The target is a putative integrase/recombinase protein from Candidatus Glomeribacter gigasporarum.

Target sequence: MGNCQVRFLGEGCRATCHLLPDPKARDRYITDAEYHRIRDALLIGADGRPTSSGAMVQCYIDLCYLLYQRTTEVRLLRWDQIEADGIYFKPTKTEASSGAKVRIPITAALQQVLERARQLGPIKSLYVIHTRNGCPYTSHGMSSAWRRACARAGIEDVTLKDIRAKALTDAKRLGYSIEQLRVGAAHTDTQTTRHYIKQREIPVSDVCLSLPLK

Starting minibinder sequence: QLSDSQIADLYKQLKKLKSIVKSYSKKAVEEAIKKIESEDSFDAVVYKDKKGKNKLALLVRKKNGSYIFYYIN

Predicted starting complex, target first:
Amino acid sequence: MGNCQVRFLGEGCRATCHLLPDPKARDRYITDAEYHRIRDALLIGADGRPTSSGAMVQCYIDLCYLLYQRTTEVRLLRWDQIEADGIYFKPTKTEASSGAKVRIPITAALQQVLERARQLGPIKSLYVIHTRNGCPYTSHGMSSAWRRACARAGIEDVTLKDIRAKALTDAKRLGYSIEQLRVGAAHTDTQTTRHYIKQREIPVSDVCLSLPLK
Amino acid sequence: QLSDSQIADLYKQLKKLKSIVKSYSKKAVEEAIKKIESEDSFDAVVYKDKKGKNKLALLVRKKNGSYIFYYIN
């Protein structure tokens, strides 16, 4: 079914029940300035003192960006997923129908974040991202740390999932094709990838006519 | 083929974790030591088993950048 949109967000036509984008769809792009402000806010609490988890959560959001995988996959990343030829991700049981296997090459940026995480904590863990007790963070615990940092930074309406959208959007702006992004994001089709890209464009017509000649 | 100083460091790391995990298999540690090469790096790590009990493993980073665990319980 073709989508017809009545909103003027560059997406619309009219015909059937698909006249507008889903009003629940997120259109939030985390800017570079916002990303850095949140990263900084993770380290220092509202009382001006260092946070207990900030350095590790910084590693987590950097991995969310650099790996551009789902937040749960990054949160539960184990060291033994890291091989010489890349970091291996497989779809979870709940995501098997929408996710594909992927290997992410280890760049210098990734290696630096992994080494920072390896050096953190009084207790080392099987998990790359871990609490002071060596346990993985819960989804709620990680979201809470994120929300508190966003509040301290004065940044509203951002979620951990928006980091992945930022990464894919930034990669598209750098010239990676939709197919390359689909492969990296472990999507089974390109339409899922396009929904993650938060760039809104009102189409420009390429058709330019002159008056008929006599 | 870890050096004597590397082996001493491994046991020092295990000793630091004794307040969290009181015991480990010395035989398993000795077997792991035979498999770790001198250019590898290693850390003693804590994890929870399926029953929620704290256990130990050695996290080894190989020269080629891969990571492996040796469970020493």
């Amino acid at each position: 079914m073709g989508n017809c949109q009545v909103r003027f967000l560059g997406e619309g036509c009219r015909a059937t029940c698909h006249l507008l984008p889903d009003p629940k769809a997120r259109d939030r792009y985390i800017t570079d300035a916002e990303y850095h402000r949140i990263r900084d806010a993770l380290l220092i609490g509202a009382d001006g003192r260092p946070t207990s988890s900030g350095a590790m959560v910084q590693c987590y959001i950097d991995l969310c960006y650099l790996l551009y995988q789902r937040t749960t996959e990054v949160r539960l990343l184990r060291w033994d997923q890291i091989e010489a030829d890349g970091i291996y991700f497989k779809p979870t049981k709940t995501e098997a129908s929408s996710g594909a296997k992927v290997r992410i090459p280890i760049t210098a940026a990734l290696q630096q974040v992994l080494e920072r995480a390896r050096q953190l904590g009084p207790i080392k863990s099987l998990y790359v991202i871990h609490t002071r007790n060596g346990c993985p963070y819960t989804s709620h615990g990680m979201s809470s740390a994120w929300r508190r940092a966003c509040a301290r930074a004065g940044i509203e309406d951002v979620t951990l999932k928006d980091i992945r959208a930022k990464a894919l959007t930034d990669a598209k702006r750098l010239g990676y094709s939709i197919e390359q992004l689909r492969v990296g994001a472990a999507h089974t089709d390109t339409q899922t990838t396009r929904h993650y890209i938060k760039q809104r464009e009102i189409p420009v017509s390429d058709v330019c006519l002159s008056l008929p000649l006599k | 083929q870890l050096s004597d100083s590397q082996i001493a460091d491994l046991y020092k790391q295990l000793k630091k974790l004794k307040s969290i995990v009181k015991s480990y298999s010395k035989k398993a540690v000795e077997e792991a030591i035979k498999k770790i090469e001198s250019e590898d790096s290693f850390d003693a790590v804590v994890y929870k088993d399926k029953k929620g009990k704290n256990k130990l493993a050695l996290l080894v980073r190989k020269k080629n950048g891969s990571y492996i665990f040796y469970y020493i319980n």

All structures and binding outcomes here are computed, not measured.

In trial 1, predicted binding by the p.Val45Leu + p.Asn64Val + p.Tyr67Gln variant falls far behind that of the starting design, which remains the parent, meaning the best design so far. In the parent, Val45 rests on target Lys124 and Ser125, Asn64 on Ala84, and Tyr67 on Trp79 and Ile82. The variant cannot be placed reliably. Losing the aromatic ring at 67 may hurt, but no swap is tested alone.

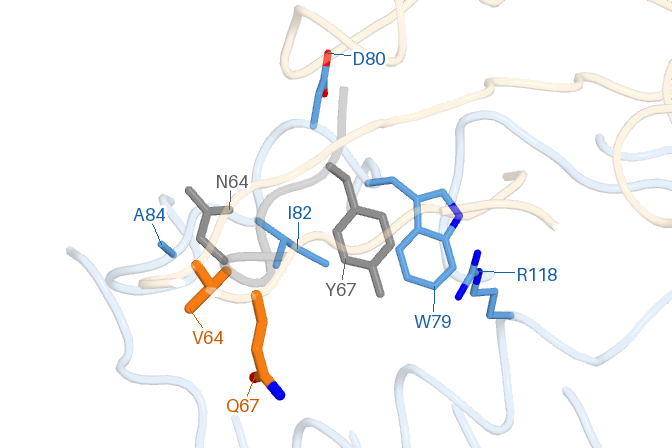
Swaps p.Tyr67Gln + p.Asn64Val overlaid on the parent's pose near target Trp79, Ile82 and Ala84, with old side chains gray, new ones orange and target residues blue. In every panel, a dashed line is a polar contact in that particular model; the text follows the consensus of the predictions, so the two can differ.

In trial 2, assuming the binder acquires p.Ile20Phe + p.Ala44Phe, the complex is predicted to be more stable. Binder Ile20 leans on target Ile123, whereas Phe20 finds no consistent partner, and position 44 only grazes target Lys124 before and after. The contacts do not explain the gain. Both swaps carry forward.

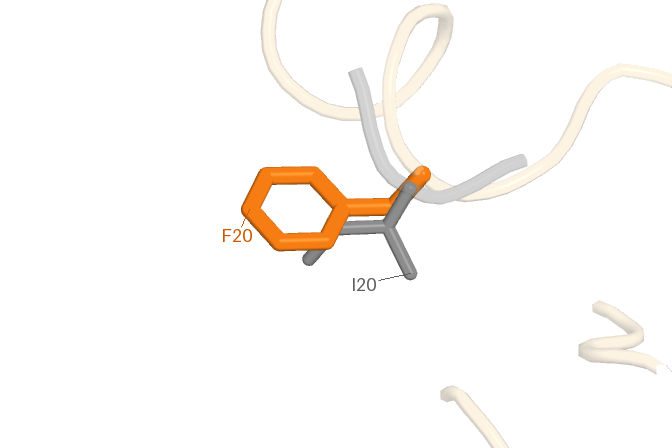
The p.Ile20Phe swap, with no target residue near enough to draw.

In trial 3, p.Ser41Thr + p.Val45Ile + p.Phe69Met + p.Tyr71Phe seems to diminish predicted affinity greatly. The parent's Ser41 and Tyr71 hydrogen-bond to target Arg118 and Arg78 respectively, while its Phe69 lies against Trp79, Asp80 and Leu126. Phenylalanine lacks the hydroxyl of Tyr71, but without a dependable model of the new complex, the cause stays open. The parent stands.

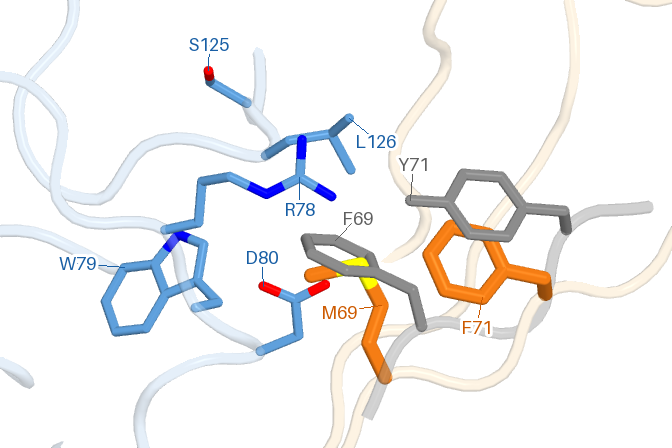
Swaps p.Phe69Met + p.Tyr71Phe beside target Arg78, Trp79, Asp80 and Leu126.

In trial 4, modelled binding by the p.Phe44Trp + p.Val45Gln + p.Tyr67Thr + p.Tyr71Trp variant trails the parent's by a wide margin. Binder Val45 and Tyr67 both press against the target, and polar glutamine and small threonine may replace that packing poorly. This is only an inference, since the variant's placement is uncertain. The swaps are dropped.

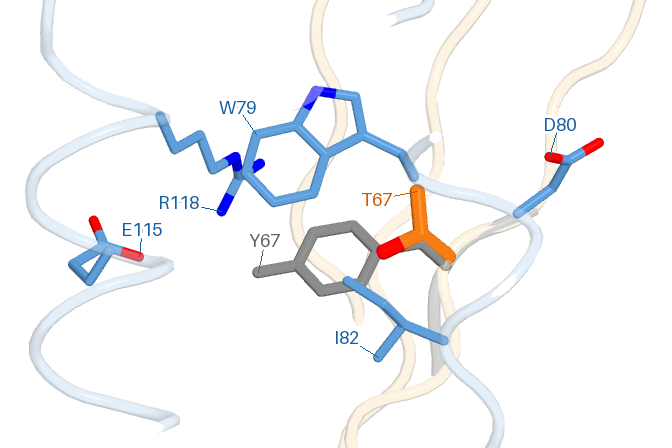
The p.Tyr67Thr swap overlaid on the parent's pose near target Trp79, Ile82 and Arg118.

In trial 5, if the binder takes on p.Glu37Lys + p.Ser38Pro + p.Phe44Ala, the complex is expected to be much less stable. Binder loop positions 37 and 38 have no lasting target contact in either design, and 44 still just brushes target Lys124. Binder Val46 even gains a backbone hydrogen bond to target Leu126, so the contacts do not account for the loss. Proline or the charge reversal may disturb the binder's own loop. The parent is kept.

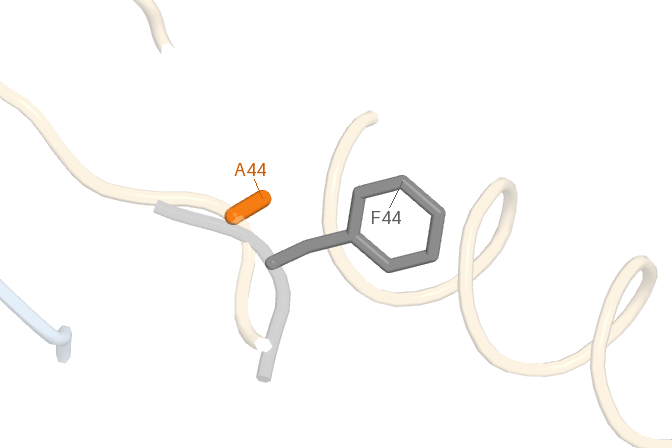
The p.Phe44Ala swap, with no target residue within drawing range.

In trial 6, p.Arg61Phe + p.Tyr67Phe appears to cut predicted affinity sharply. The parent's Arg61 sits near the like-charged target Arg118, and its Tyr67 covers target Trp79 and Ile82. Removing a repulsion while keeping a ring sounds harmless, yet no trustworthy bound arrangement emerges. Either lost polar group could matter, and neither swap is retained.

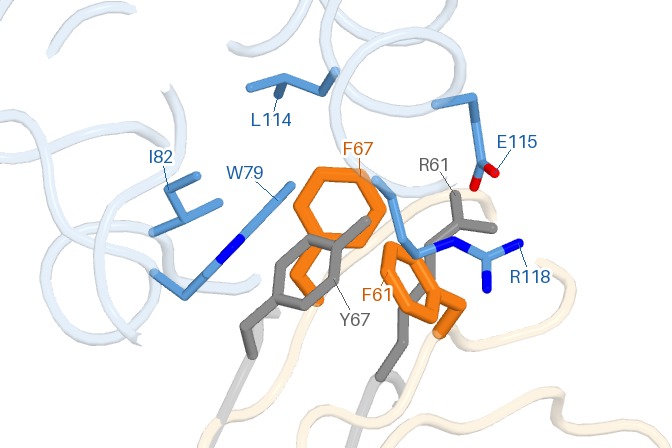
Swaps p.Tyr67Phe + p.Arg61Phe among target Trp79, Ile82, Glu115 and Arg118.

In trial 7, computed binding by the p.Ser41Gln + p.Phe44Ala + p.Leu59Met + p.Ile68Val variant trails that of the parent. Binder Ser41 hydrogen-bonds to target Arg118, whereas Gln41 hardly meets it. Binder Met59 keeps leucine's contact with target Trp79, and positions 44 and 68 stay peripheral. The lost hydrogen bond may outweigh a new salt bridge from binder Arg61 to target Glu115. The parent stays.

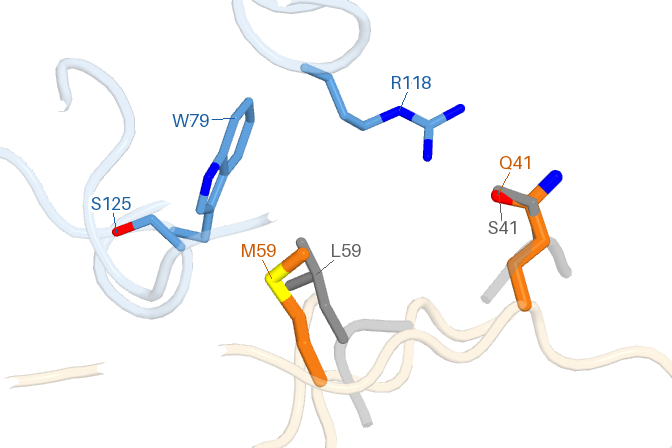
Swaps p.Leu59Met + p.Ser41Gln with target Trp79, Arg118 and Ser125.

In trial 8, assuming the binder acquires p.Arg61Lys, the modelled complex is more stable. Lysine on the second strand remains near the positive target Arg118, but now packs against it and forms a salt bridge with target Glu115. Binder Tyr67 also gains contact with Arg118. The slimmer lysine plausibly fits this mixed-charge helix surface better than arginine. The swap joins the parent.

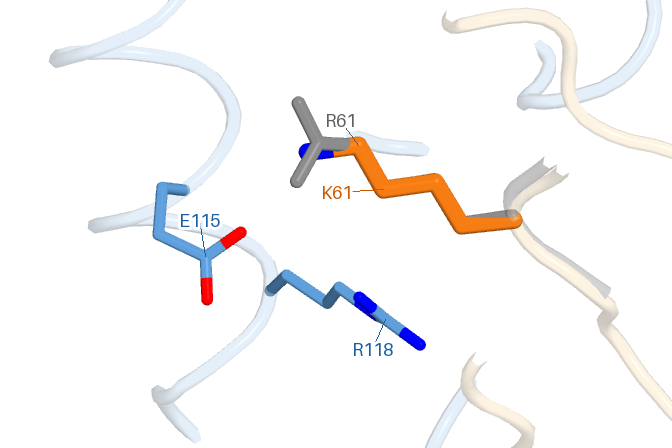
The p.Arg61Lys swap beside target Glu115 and Arg118.

In trial 9, p.Ser41Ala + p.Tyr47Phe + p.Asn64Leu + p.Tyr71Asp seems to diminish computed affinity severely. In the parent, Tyr47 meets target Leu126 and Asn64 meets Ala84, while Ser41 and Tyr71 hydrogen-bond to target arginines. Alanine cannot supply serine's hydroxyl, but the variant has no reliable position from which to assign blame. It is set aside.

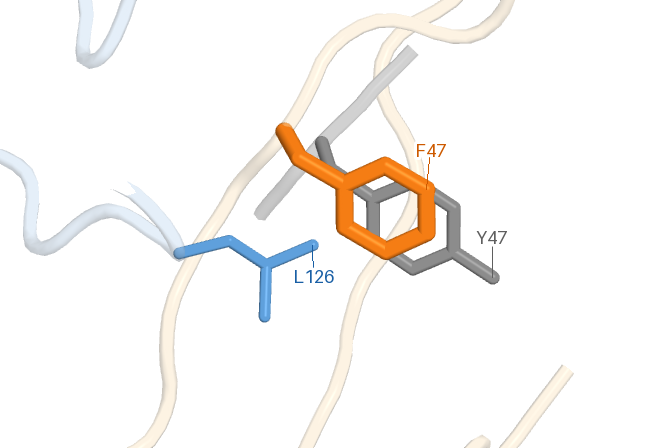
The p.Tyr47Phe swap next to target Leu126.

In trial 10, predicted binding by the p.Phe42Val + p.Tyr47Arg + p.Leu59Ile variant lags far behind the parent's. Binder Phe42 only skims target Arg118, but Tyr47 and Leu59 sit against the hydrophobic target residues Leu126 and Trp79. A charge at 47 or branching near the backbone at 59 may suit these poorly, though the new contacts cannot be established. The parent is unchanged.

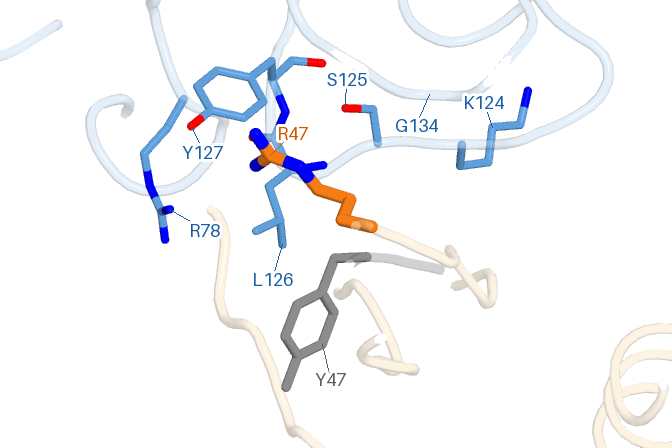
The p.Tyr47Arg swap overlaid on the parent's pose near target Arg78, Leu126 and Tyr127.

In trial 11, once the binder acquires p.Ser41Glu + p.Asn54Tyr + p.Leu59Met, the complex is predicted to be more stable. Binder Glu41 replaces a hydrogen bond to target Arg118 with a salt bridge and packing. Binder position 54, previously unengaged, hydrogen-bonds to the backbone of target Asn133, and Met59 stays on Trp79. Binder Leu17, Phe20 and Lys48 pick up target Ile123, Asn133 and Cys135 respectively, while Lys61 loses its salt bridge and packing. Charge pairing at 41 may contribute, but is not isolated. All three swaps carry forward.

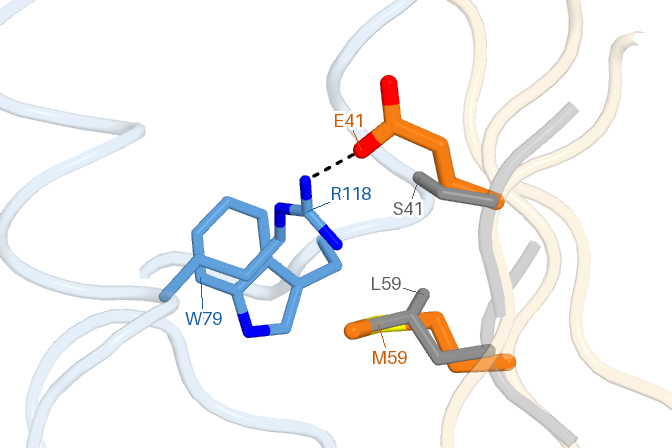
Swaps p.Leu59Met + p.Ser41Glu with target Trp79 and Arg118.

In trial 12, p.Phe44Ala + p.Tyr47Trp + p.Leu58Ile + p.Phe69Pro seems to enhance predicted affinity. The larger ring of binder Trp47 reaches target Tyr127 as well as Leu126, while positions 44 and 58 remain marginal. Binder Pro69 keeps target Asp80 but gives up Trp79 and Leu126, and the hydrogen bonds from binder Tyr54 and Tyr71 disappear. Broader aromatic packing may offset these losses, though the credit belongs to the set. This variant becomes the parent.

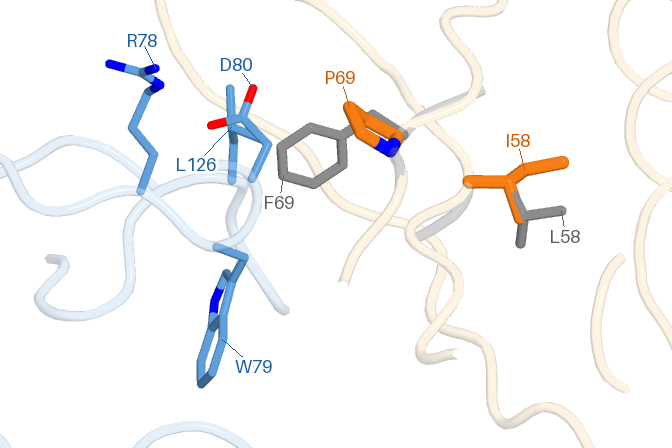
Swaps p.Phe69Pro + p.Leu58Ile near target Arg78, Trp79, Asp80 and Leu126.

In trial 13, modelled binding by the p.Ser66Val variant falls far short of the parent's. Binder Ser66 nestles against target Glu83 and hydrogen-bonds to the backbone of Ala84, and valine does neither. The binder shifts, losing the backbone bond from its Tyr67 to target Ile82 and the packing of its Glu41 and Asn64. Serine's small size and hydroxyl probably anchor this end of the third strand. The swap is discarded.

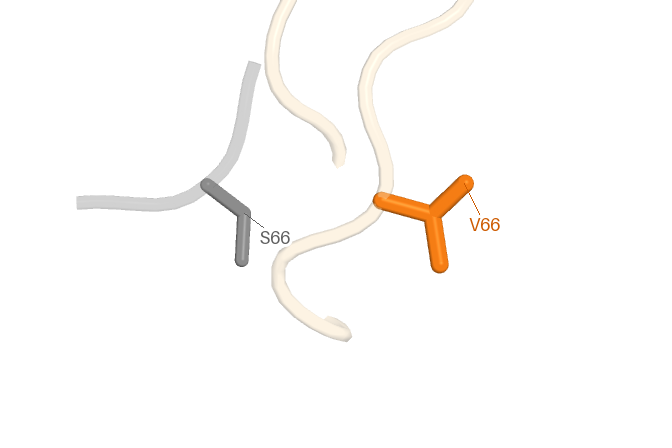
The p.Ser66Val swap, with no target residue close enough to show.

In trial 14, assuming the binder acquires p.Lys61Gln + p.Gly65Leu + p.Tyr67Trp, the complex is expected to be far less stable. Binder Gln61 removes a like charge near target Arg118, and Leu65 adds bulk without firm contact. Binder Trp67 keeps target Trp79 and the backbone bond to Ile82, but its ring meets Arg118 instead of Ile82. The binder moves and its Glu41 and Asn64 lose their packing, perhaps through crowding. The parent remains.

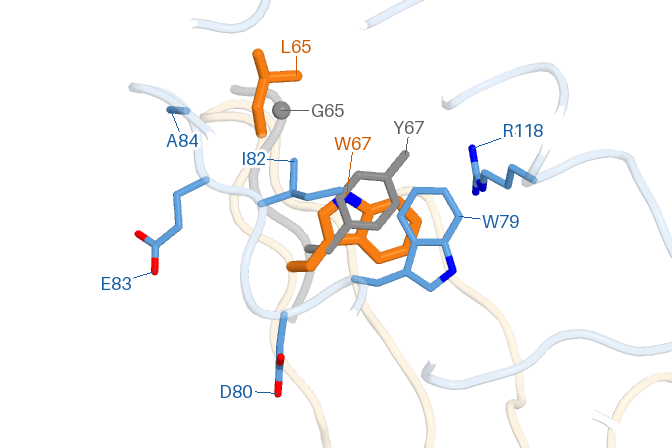
Swaps p.Tyr67Trp + p.Gly65Leu among target Trp79, Ile82, Glu83 and Arg118.

In trial 15, p.Asp43Glu + p.Ala44Lys + p.Tyr67Phe seems to diminish predicted affinity greatly. Binder Glu43 preserves the salt bridge to target Arg118, and Phe67 keeps tyrosine's contacts while adding Arg118. Elsewhere, binder Pro69 gains target Leu126, but Leu17, Glu41 and Ser66 lose packing. Binder Lys44 may be repelled by the nearby target Lys124, or the hydroxyl at 67 may matter; the contacts do not settle it. The swaps are not kept.

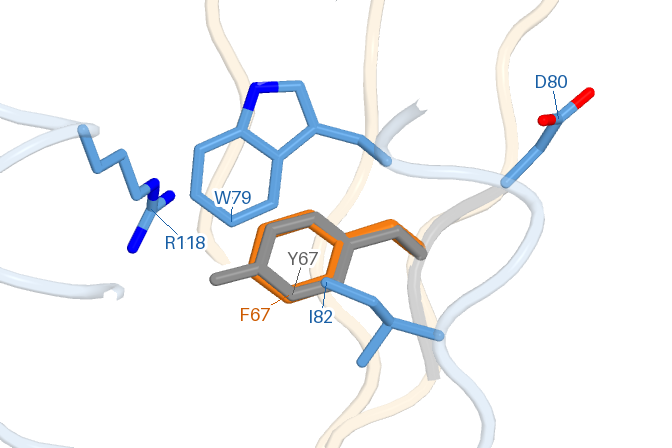
The p.Tyr67Phe swap beside target Trp79, Asp80, Ile82 and Arg118.

The best design comes from trial 12 and is predicted to bind far better than the start. It carries p.Ile20Phe + p.Ser41Glu + p.Tyr47Trp + p.Asn54Tyr + p.Leu58Ile + p.Leu59Met + p.Arg61Lys + p.Phe69Pro, with position 44 back to alanine.

Final sequence: QLSDSQIADLYKQLKKLKSFVKSYSKKAVEEAIKKIESEDEFDAVVWKDKKGKYKLAIMVKKKNGSYIPYYIN

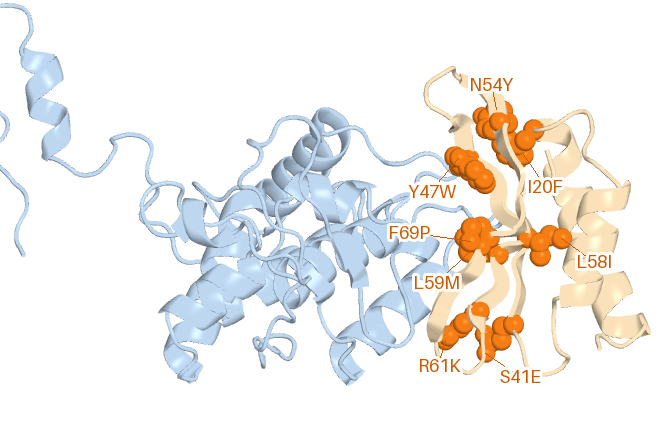
The whole final complex, with the target pale blue, the binder pale orange and side chains that differ from the start as orange spheres.

The predictions favor a binder that pairs backbone to backbone with two target loops, through binder Val46 to target Lys124 and binder Tyr67 to target Ile82. Along the first loop, they favor hydrophobic cover: binder Leu17 and Phe20 on target Ile123, Val45 on Lys124 and Ser125, and a large aromatic at 47 on Leu126 and Tyr127. Around the second, they favor a small hydrogen-bonding serine at binder position 66, tyrosine at 67, and leucine or methionine at 59 against target Trp79. Facing target Arg118, they favor acidic residues at binder positions 41 and 43, and lysine over arginine at 61.

Only the preferences at 61 and 66 rest on single swaps, and the clearest thing to avoid is valine in place of binder Ser66. Every variant that replaces binder Val45 or Tyr67 is also predicted to bind far more weakly, though always alongside other swaps, so the predictions favor leaving both in place.